Side-chain replacements in an antibody Fv modelled against a Streptomyces phosphopantetheine-binding protein

The binder, an antibody Fv, covered a surface of short helices and connecting loops on a Streptomyces phosphopantetheine-binding protein. Aspartates and glutamates lay across this surface, alongside exposed phenylalanines. All structures and outcomes described here were computational predictions, and none was checked by experiment.

Target sequence: MDDRSLFTDAPAVPALDETEAAVVRLWEEALQVRPLGRDDNFFEMGGTSMLAVRICGGVERLLGFRPTADQVFDTDTLAEFAALVRAAAPVAAPALVRAA

Starting design: VH: DVQLQESGPSLVKPSQTLSLTCSVTGDSIRSFRWSWIRKFPGNRLEYMGYVMPSGTAVYNPSLKSRISITRDTSKNQYYLDLNSVTTEDTATYYCANGVSYYWGQGTLVTVSA VL: DIVLTQSPATLSVTPGNSVSLSCRASQSVNLLVHWYQQKSHESPRLLIKYGVFSVSGIPSRFRGRGRGTRFRLSINSVETEDFGMYFCQQRFGGKYTFGGGTKLEIK

Folding the sequences together gives this model.
Amino acid sequence: MDDRSLFTDAPAVPALDETEAAVVRLWEEALQVRPLGRDDNFFEMGGTSMLAVRICGGVERLLGFRPTADQVFDTDTLAEFAALVRAAAPVAAPALVRAA
Amino acid sequence: DVQLQESGPSLVKPSQTLSLTCSVTGDSIRSFRWSWIRKFPGNRLEYMGYVMPSGTAVYNPSLKSRISITRDTSKNQYYLDLNSVTTEDTATYYCANGVSYYWGQGTLVTVSA
Amino acid sequence: DIVLTQSPATLSVTPGNSVSLSCRASQSVNLLVHWYQQKSHESPRLLIKYGVFSVSGIPSRFRGRGRGTRFRLSINSVETEDFGMYFCQQRFGGKYTFGGGTKLEIK
Repeated sequence: MDDRSLFTDAPAVPALDETEAAVVRLWEEALQVRPLGRDDNFFEMGGTSMLAVRICGGVERLLGFRPTADQVFDTDTLAEFAALVRAAAPVAAPALVRAA
Repeated sequence: DVQLQESGPSLVKPSQTLSLTCSVTGDSIRSFRWSWIRKFPGNRLEYMGYVMPSGTAVYNPSLKSRISITRDTSKNQYYLDLNSVTTEDTATYYCANGVSYYWGQGTLVTVSA
Repeated sequence: DIVLTQSPATLSVTPGNSVSLSCRASQSVNLLVHWYQQKSHESPRLLIKYGVFSVSGIPSRFRGRGRGTRFRLSINSVETEDFGMYFCQQRFGGKYTFGGGTKLEIK
């Protein structure tokens, strides 16, 4: 597990909700970098196509649907990715808030 | 569609502060990184810095002693302040989103006595 | 500081031919290079993100490749609309710097 300072001088900003917190944990496990935060970019923190696929599998395991790797690539921050995850989550998942 | 528009003075005197506004429509600035980039005469680009969704700014080290990037989420605007300008700060100033997919049209700022 | 060196400074090409523009970083920046086009009197336009990834709305004749210190932008079958300035930008470590640019002009 690598320290954040190897990748950026910017501080980690804490997750704002349960969806972001879950995504932070999935990204930290895949990237092997800690701490991560809502403002972080996947590629700038060491992301690869293989790690994006791993994250998508993690989302599927936790939330019951599988995002595409392109959805990881095309978002600028963890918070943006979490918003896509939140919007796609099943309506019967009250711990998740649809992005509006 | 996200649209960005720079506004501010076109002429600033040496030693003054250059202040620009970027107005954003089509999305909330709370959710993204927002940046300032400038182009000097002779086609050289310089990334100046950005403000993160948290409100934290990150600056080009060459400018960090005299640059400030801030935002007002209620107005959906973010700002550039560059202190103690010289004629070498004459450039076209652009606002852009974090990955620089969306750009403003640019505004020329001339620093002259 | 990471320095990006773009070459050549000017590239003259006949429309229909293919070209490759070079960007070399003074240290490894992994995949973290963007490519931009800027035509006269226009804002820069993002062509390629993070070394190799396509950008929505950009013609497929633009292709990026490379990692580490050596990056290239390829333009297959240059069209008259492609003439202008091309810049690389590195995004490693939160310190985003640009290369000096390559001017693509008609031969």

Residues were numbered sequentially along each chain, without a standard antibody scheme. Each variant was compared with the working design, the best obtained up to that point.

The first variant, heavy-chain R33L, replaced a CDR-H1 arginine that formed a salt bridge with target Glu44 and packed against Thr77. It ranked far worse and had no reliable pose. Leucine probably could not substitute for a long, charged side chain in these acidic surroundings.

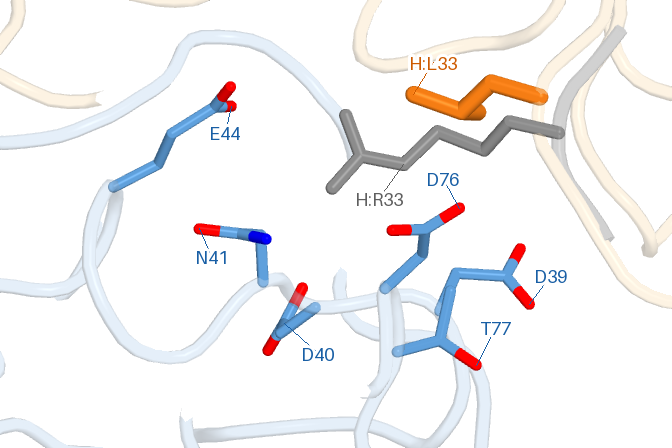
Heavy-chain R33L is shown near target Glu44, Asp76 and Thr77, with the old side chain gray, the new one orange and target residues blue. In every panel, a dashed line is a polar contact in that particular model; the description keeps to bonds found in a majority of the models.

Light-chain K49E reversed the charge of a framework lysine paired with target Asp74. The replacement was predicted to diminish binding greatly. The complex could not be modelled with confidence, plausibly because an attraction had become a repulsion between carboxylates.

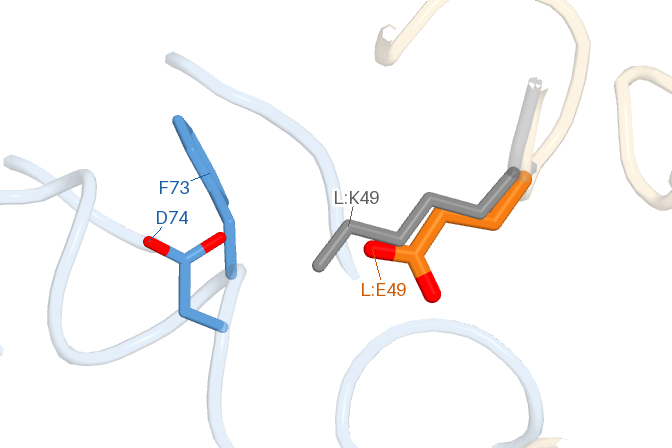
Light-chain K49E is laid onto the earlier pose beside target Phe73 and Asp74.

In CDR-L2, light-chain Tyr50 hydrogen-bonded to target Asn41 and rested against Phe43. Its replacement, Y50T, ranked far worse, leaving the Fv's placement uncertain. Threonine retains a hydroxyl but is probably too short to supply either contact.

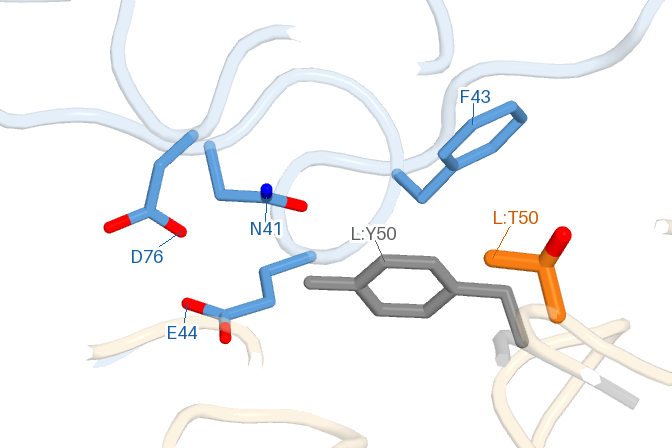
Light-chain Y50T is shown with target Asn41, Phe43 and Glu44.

Light-chain Y50F, which removed only the hydroxyl facing target Asn41, was combined with light-chain Y96S, at a CDR-L3 tyrosine that packed against and hydrogen-bonded to target Glu44. This variant also ranked far worse and yielded no dependable pose. Lost hydrogen bonds were a likely cause, although the two effects could not be separated.

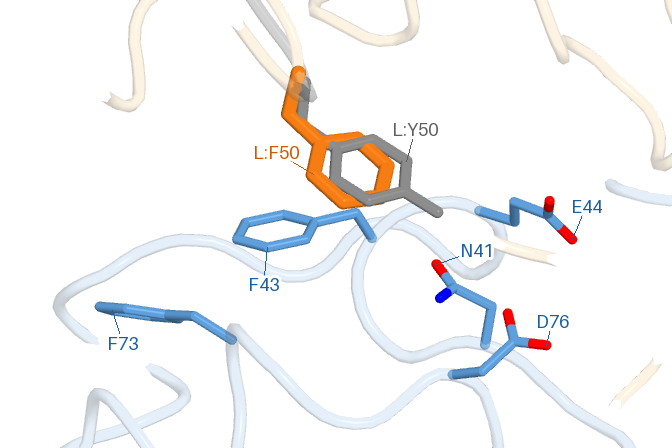
Light-chain Y50F is shown with target Asn41, Phe43 and Glu44.

Heavy-chain R33H altered the arginine paired with target Glu44, while light-chain F53S removed a ring lying against target Phe43 and Phe73. Together they were predicted to diminish binding sharply, and no convincing complex emerged. Histidine is shorter than arginine and mostly neutral, and serine offers little nonpolar surface, so either could have been responsible.

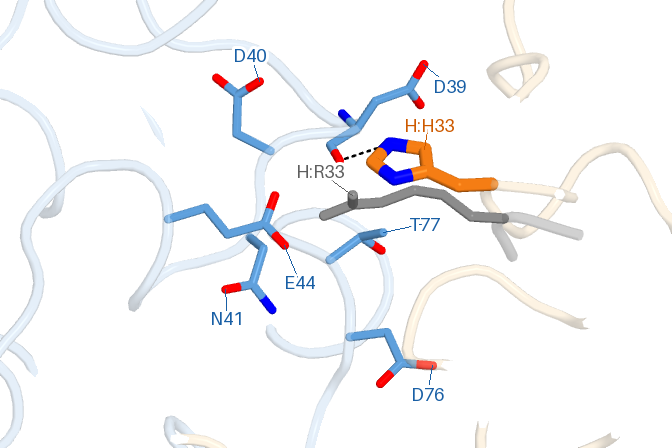
Heavy-chain R33H is shown with target Glu44, Asp76 and Thr77.

Heavy-chain S31R and light-chain G93N changed residues that only grazed the target, the serine at Thr77 and Glu80 and the glycine at Phe7 and Thr8. The ranking was essentially unchanged. Heavy-chain Arg31 remained peripheral, forming no salt bridge, while light-chain Asn93 gained a hydrogen bond to the backbone of target Asp9. Neither replacement was kept.

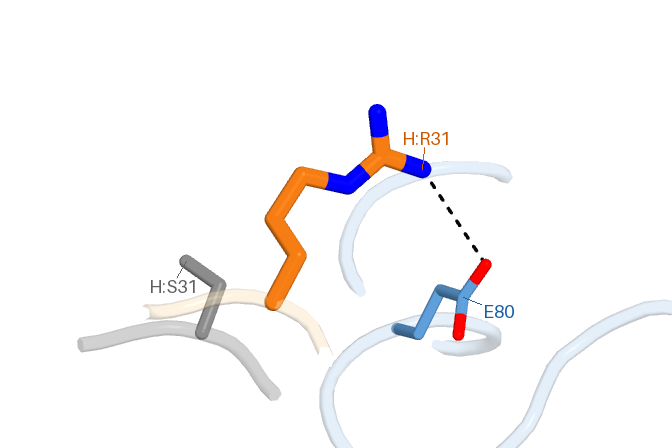
Heavy-chain S31R is shown beside target Glu80.

Light-chain G93R was then made alone, at the same CDR-L3 glycine near target Phe7 and Thr8. It ranked far better and became the working design. The arginine formed a salt bridge with target Asp9, hydrogen-bonded to the backbone of Ser5 and Leu6, and packed against Phe7 and Thr8. Elsewhere, heavy-chain Ser31 gained a backbone hydrogen bond to target Thr77 and packing against Ala79 and Glu80. Length and positive charge together probably let arginine engage the target's N-terminal segment more fully than asparagine had.

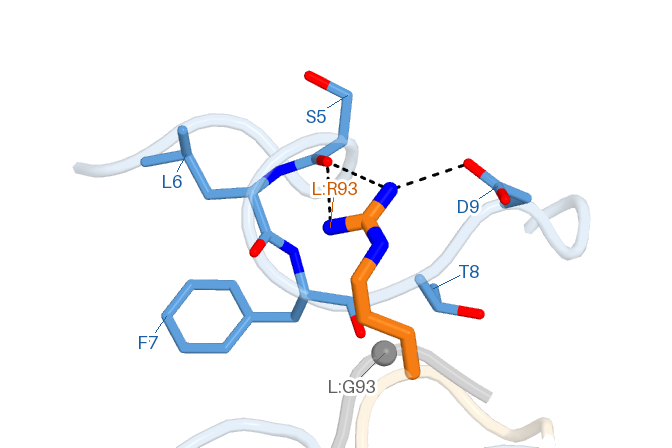
Light-chain G93R is shown with target Ser5, Leu6, Phe7, Thr8 and Asp9.

Heavy-chain R33E was paired with light-chain F53W. The arginine now contacted target Asp39 and Asp76 as well as Glu44 and Thr77, and the phenylalanine still met Phe43 and Phe73. The variant ranked far worse, with no trustworthy pose. A glutamate among target carboxylates was probably unfavorable, leaving open whether tryptophan alone would have been tolerated.

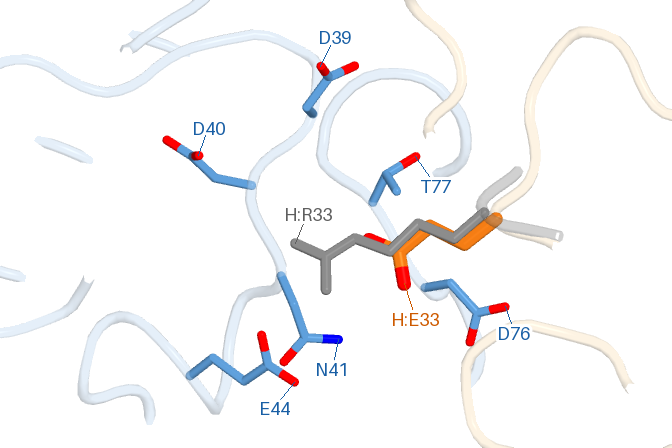
Heavy-chain R33E is shown with target Asp39, Glu44, Asp76 and Thr77.

Heavy-chain R30G removed a CDR-H1 arginine that had no persistent contact with the target. Predicted binding stayed about the same, and the replacement was not retained. The glycine made no steady contact either, although light-chain Tyr50 gained packing against target Glu44. A positive charge without a partner apparently contributed little.

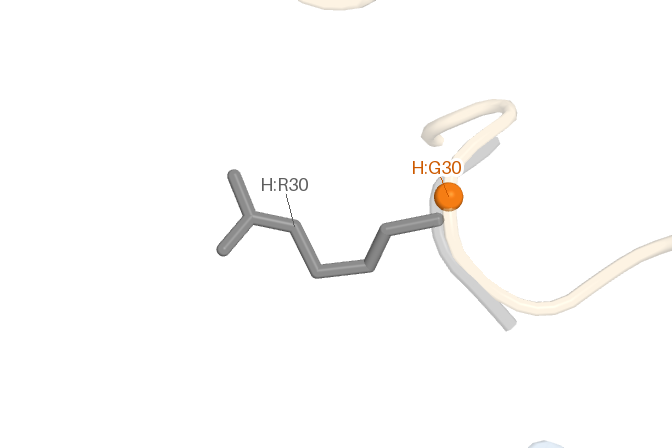
Heavy-chain R30G is shown with no target residue close enough to be drawn.

Heavy-chain P53G replaced a CDR-H2 proline that packed against target Asp39, Thr77 and Ala79 and made a backbone hydrogen bond to Arg38. The variant ranked worse. Glycine only brushed target Asp39, and although heavy-chain Thr56 reached target Pro11, heavy-chain Ser31 and Arg33 both lost contacts. The proline ring probably provided a close fit and helped hold the loop's shape.

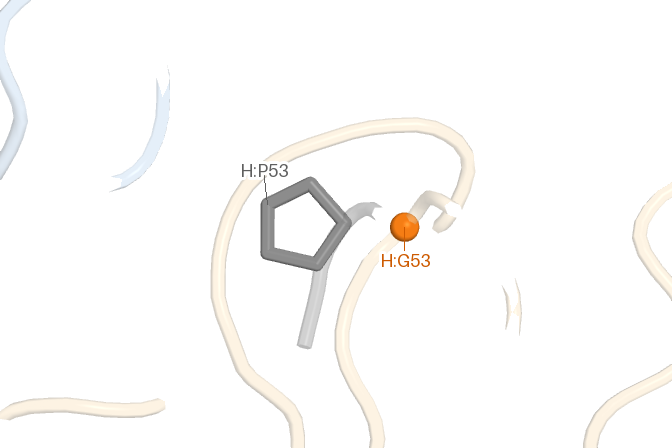
Heavy-chain P53G is shown with the old binder laid onto the new pose and no target residue near enough to be drawn.

The neighboring heavy-chain Met52 packed against target Asp39. M52A was predicted to boost binding and was carried forward. Alanine kept that contact, while heavy-chain Thr56 gained packing against target Pro11 and light-chain Tyr50 against Glu44. Packing was lost between heavy-chain Ser31 and target Ala79, and between light-chain Arg93 and target Thr8. A smaller side chain may have let the loop settle more comfortably, but the contacts did not clearly explain the gain.

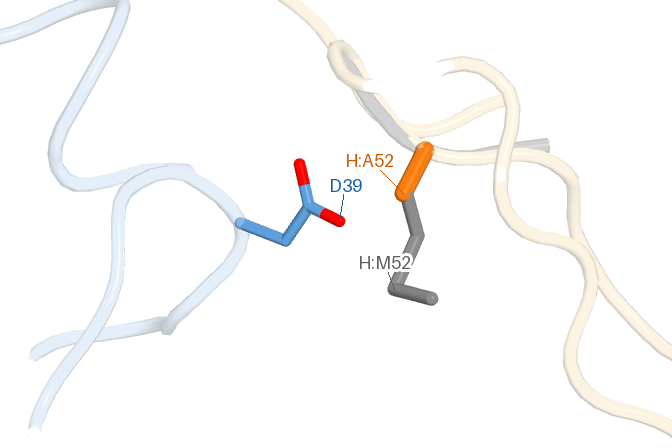
Heavy-chain M52A is shown beside target Asp39.

Heavy-chain F32N removed a ring that lay against target Glu80, and heavy-chain P53E replaced the proline contacting Arg38, Asp39, Thr77 and Ala79. The pair ranked worse. The asparagine made only glancing contacts, and the glutamate traded the proline's interactions for a hydrogen bond to target Thr77. Heavy-chain Ser31 also lost its hold on target Thr77 and Glu80. Loss of the proline's fit would agree with the P53G result, although the asparagine may have contributed.

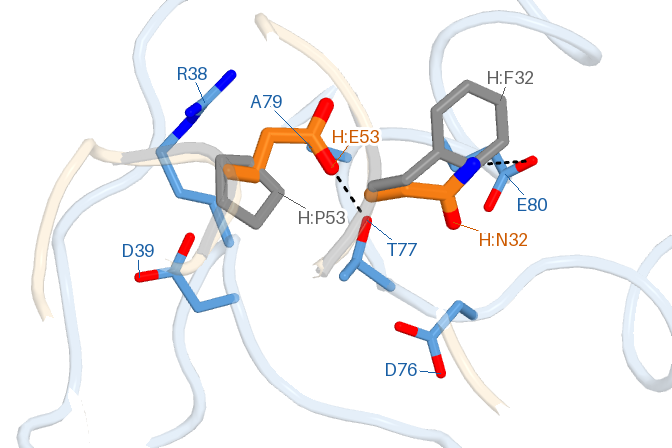
Heavy-chain P53E and F32N are shown with target Arg38, Asp39, Thr77 and Glu80.

In CDR-L1, light-chain L32D replaced a leucine packed against target Phe43 and Glu44. A large drop in binding was predicted. Aspartate scarcely reached either residue, and light-chain Tyr50 lost its hydrogen bond and packing with target Glu44. The likely cost was the loss of nonpolar cover for the target's ring, compounded by a negative charge next to its glutamate.

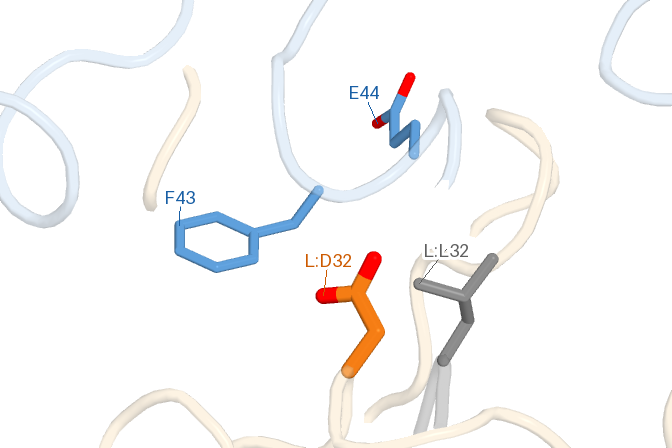
Light-chain L32D is shown with target Phe43 and Glu44.

Heavy-chain R33G removed the side chain that by then formed salt bridges with target Glu44 and Asp76 and packed against Asp76 and Thr77. This variant ranked worse. Glycine made only a faint contact with target Glu80, and heavy-chain Ser31 and Thr56 lost contacts, though heavy-chain Val99 gained packing against target Asp76. As in the other variants at this position, the missing positive charge was a likely cause. The penalty was milder, but the working design had also changed.

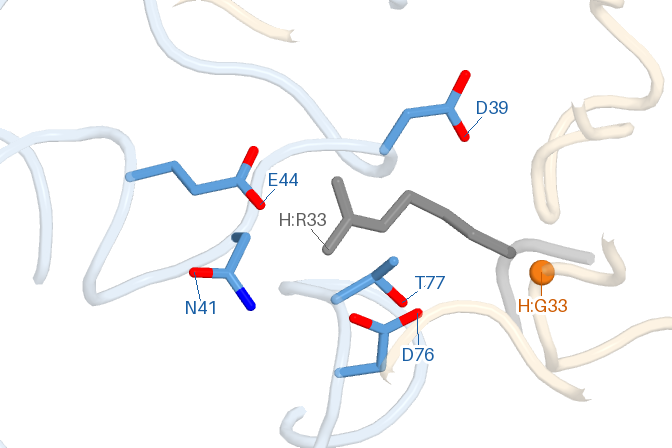
Heavy-chain R33G is shown with target Glu44, Asp76 and Thr77.

Heavy-chain S31D and F32K were made together. The serine had a backbone hydrogen bond to target Thr77, and both original residues packed against Glu80. The variant ranked better and became the working design. Heavy-chain Asp31 kept the serine's contacts, added packing against target Ala79 and formed a salt bridge with Arg38. Heavy-chain Lys32 kept its packing against target Glu80 and added a salt bridge to it. Matching each local charge probably helped, although neither replacement was tested alone.

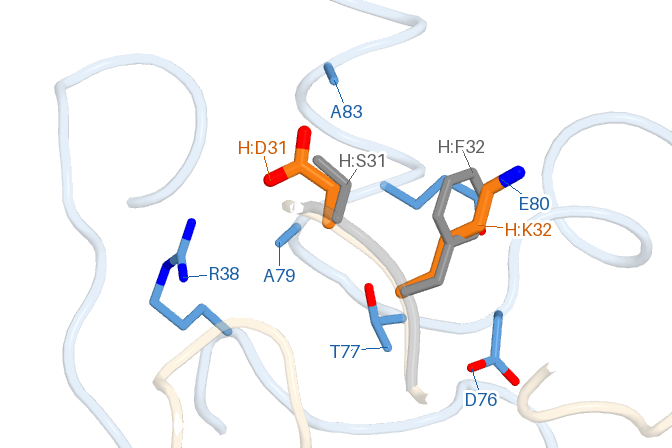
Heavy-chain S31D and F32K are shown with target Arg38, Thr77, Ala79 and Glu80.

The best design overall carried light-chain G93R and heavy-chain S31D, F32K and M52A. It ranked far better than the starting design, and its interface was predicted with confidence.

Final design: VH: DVQLQESGPSLVKPSQTLSLTCSVTGDSIRDKRWSWIRKFPGNRLEYMGYVAPSGTAVYNPSLKSRISITRDTSKNQYYLDLNSVTTEDTATYYCANGVSYYWGQGTLVTVSA VL: DIVLTQSPATLSVTPGNSVSLSCRASQSVNLLVHWYQQKSHESPRLLIKYGVFSVSGIPSRFRGRGRGTRFRLSINSVETEDFGMYFCQQRFRGKYTFGGGTKLEIK

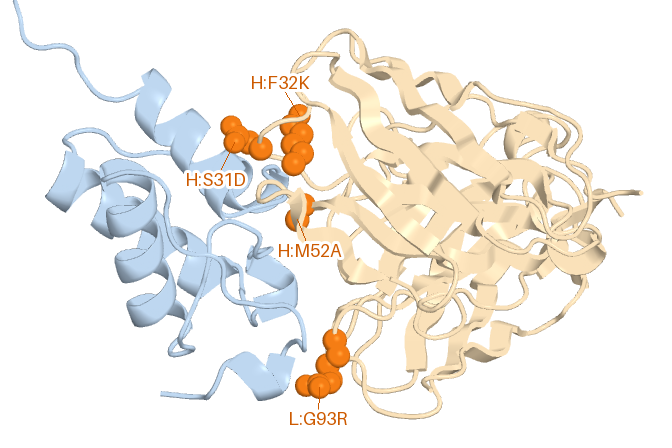
The final complex is shown with the target pale blue, the binder pale orange and the side chains that differ from the start as orange spheres.

The predictions favored positive side chains placed directly against the target's carboxylates: heavy-chain Arg33 at Glu44 and Asp76, light-chain Lys49 at Asp74, and light-chain Arg93 at Asp9. In the final model, light-chain Arg91 and Tyr96 also engaged target Glu44, and light-chain Lys95 paired with Asp9. Heavy-chain Asp31 and Lys32 were favored as a pair, facing target Arg38 and Glu80, respectively.

The patch around target Phe43 and Phe73 appeared to suit nonpolar and aromatic cover from light-chain Leu32, Tyr50 and Phe53, with the tyrosine also bonding to target Asn41. The evidence for light-chain Phe53 and Tyr96 came only from combined replacements. Beside target Asp39, the predictions preferred a small alanine at heavy-chain position 52 and proline at 53. They disfavored acidic residues facing target Glu44 or Asp74, shortening light-chain Tyr50, losing heavy-chain Pro53, and every tested variant that replaced heavy-chain Arg33.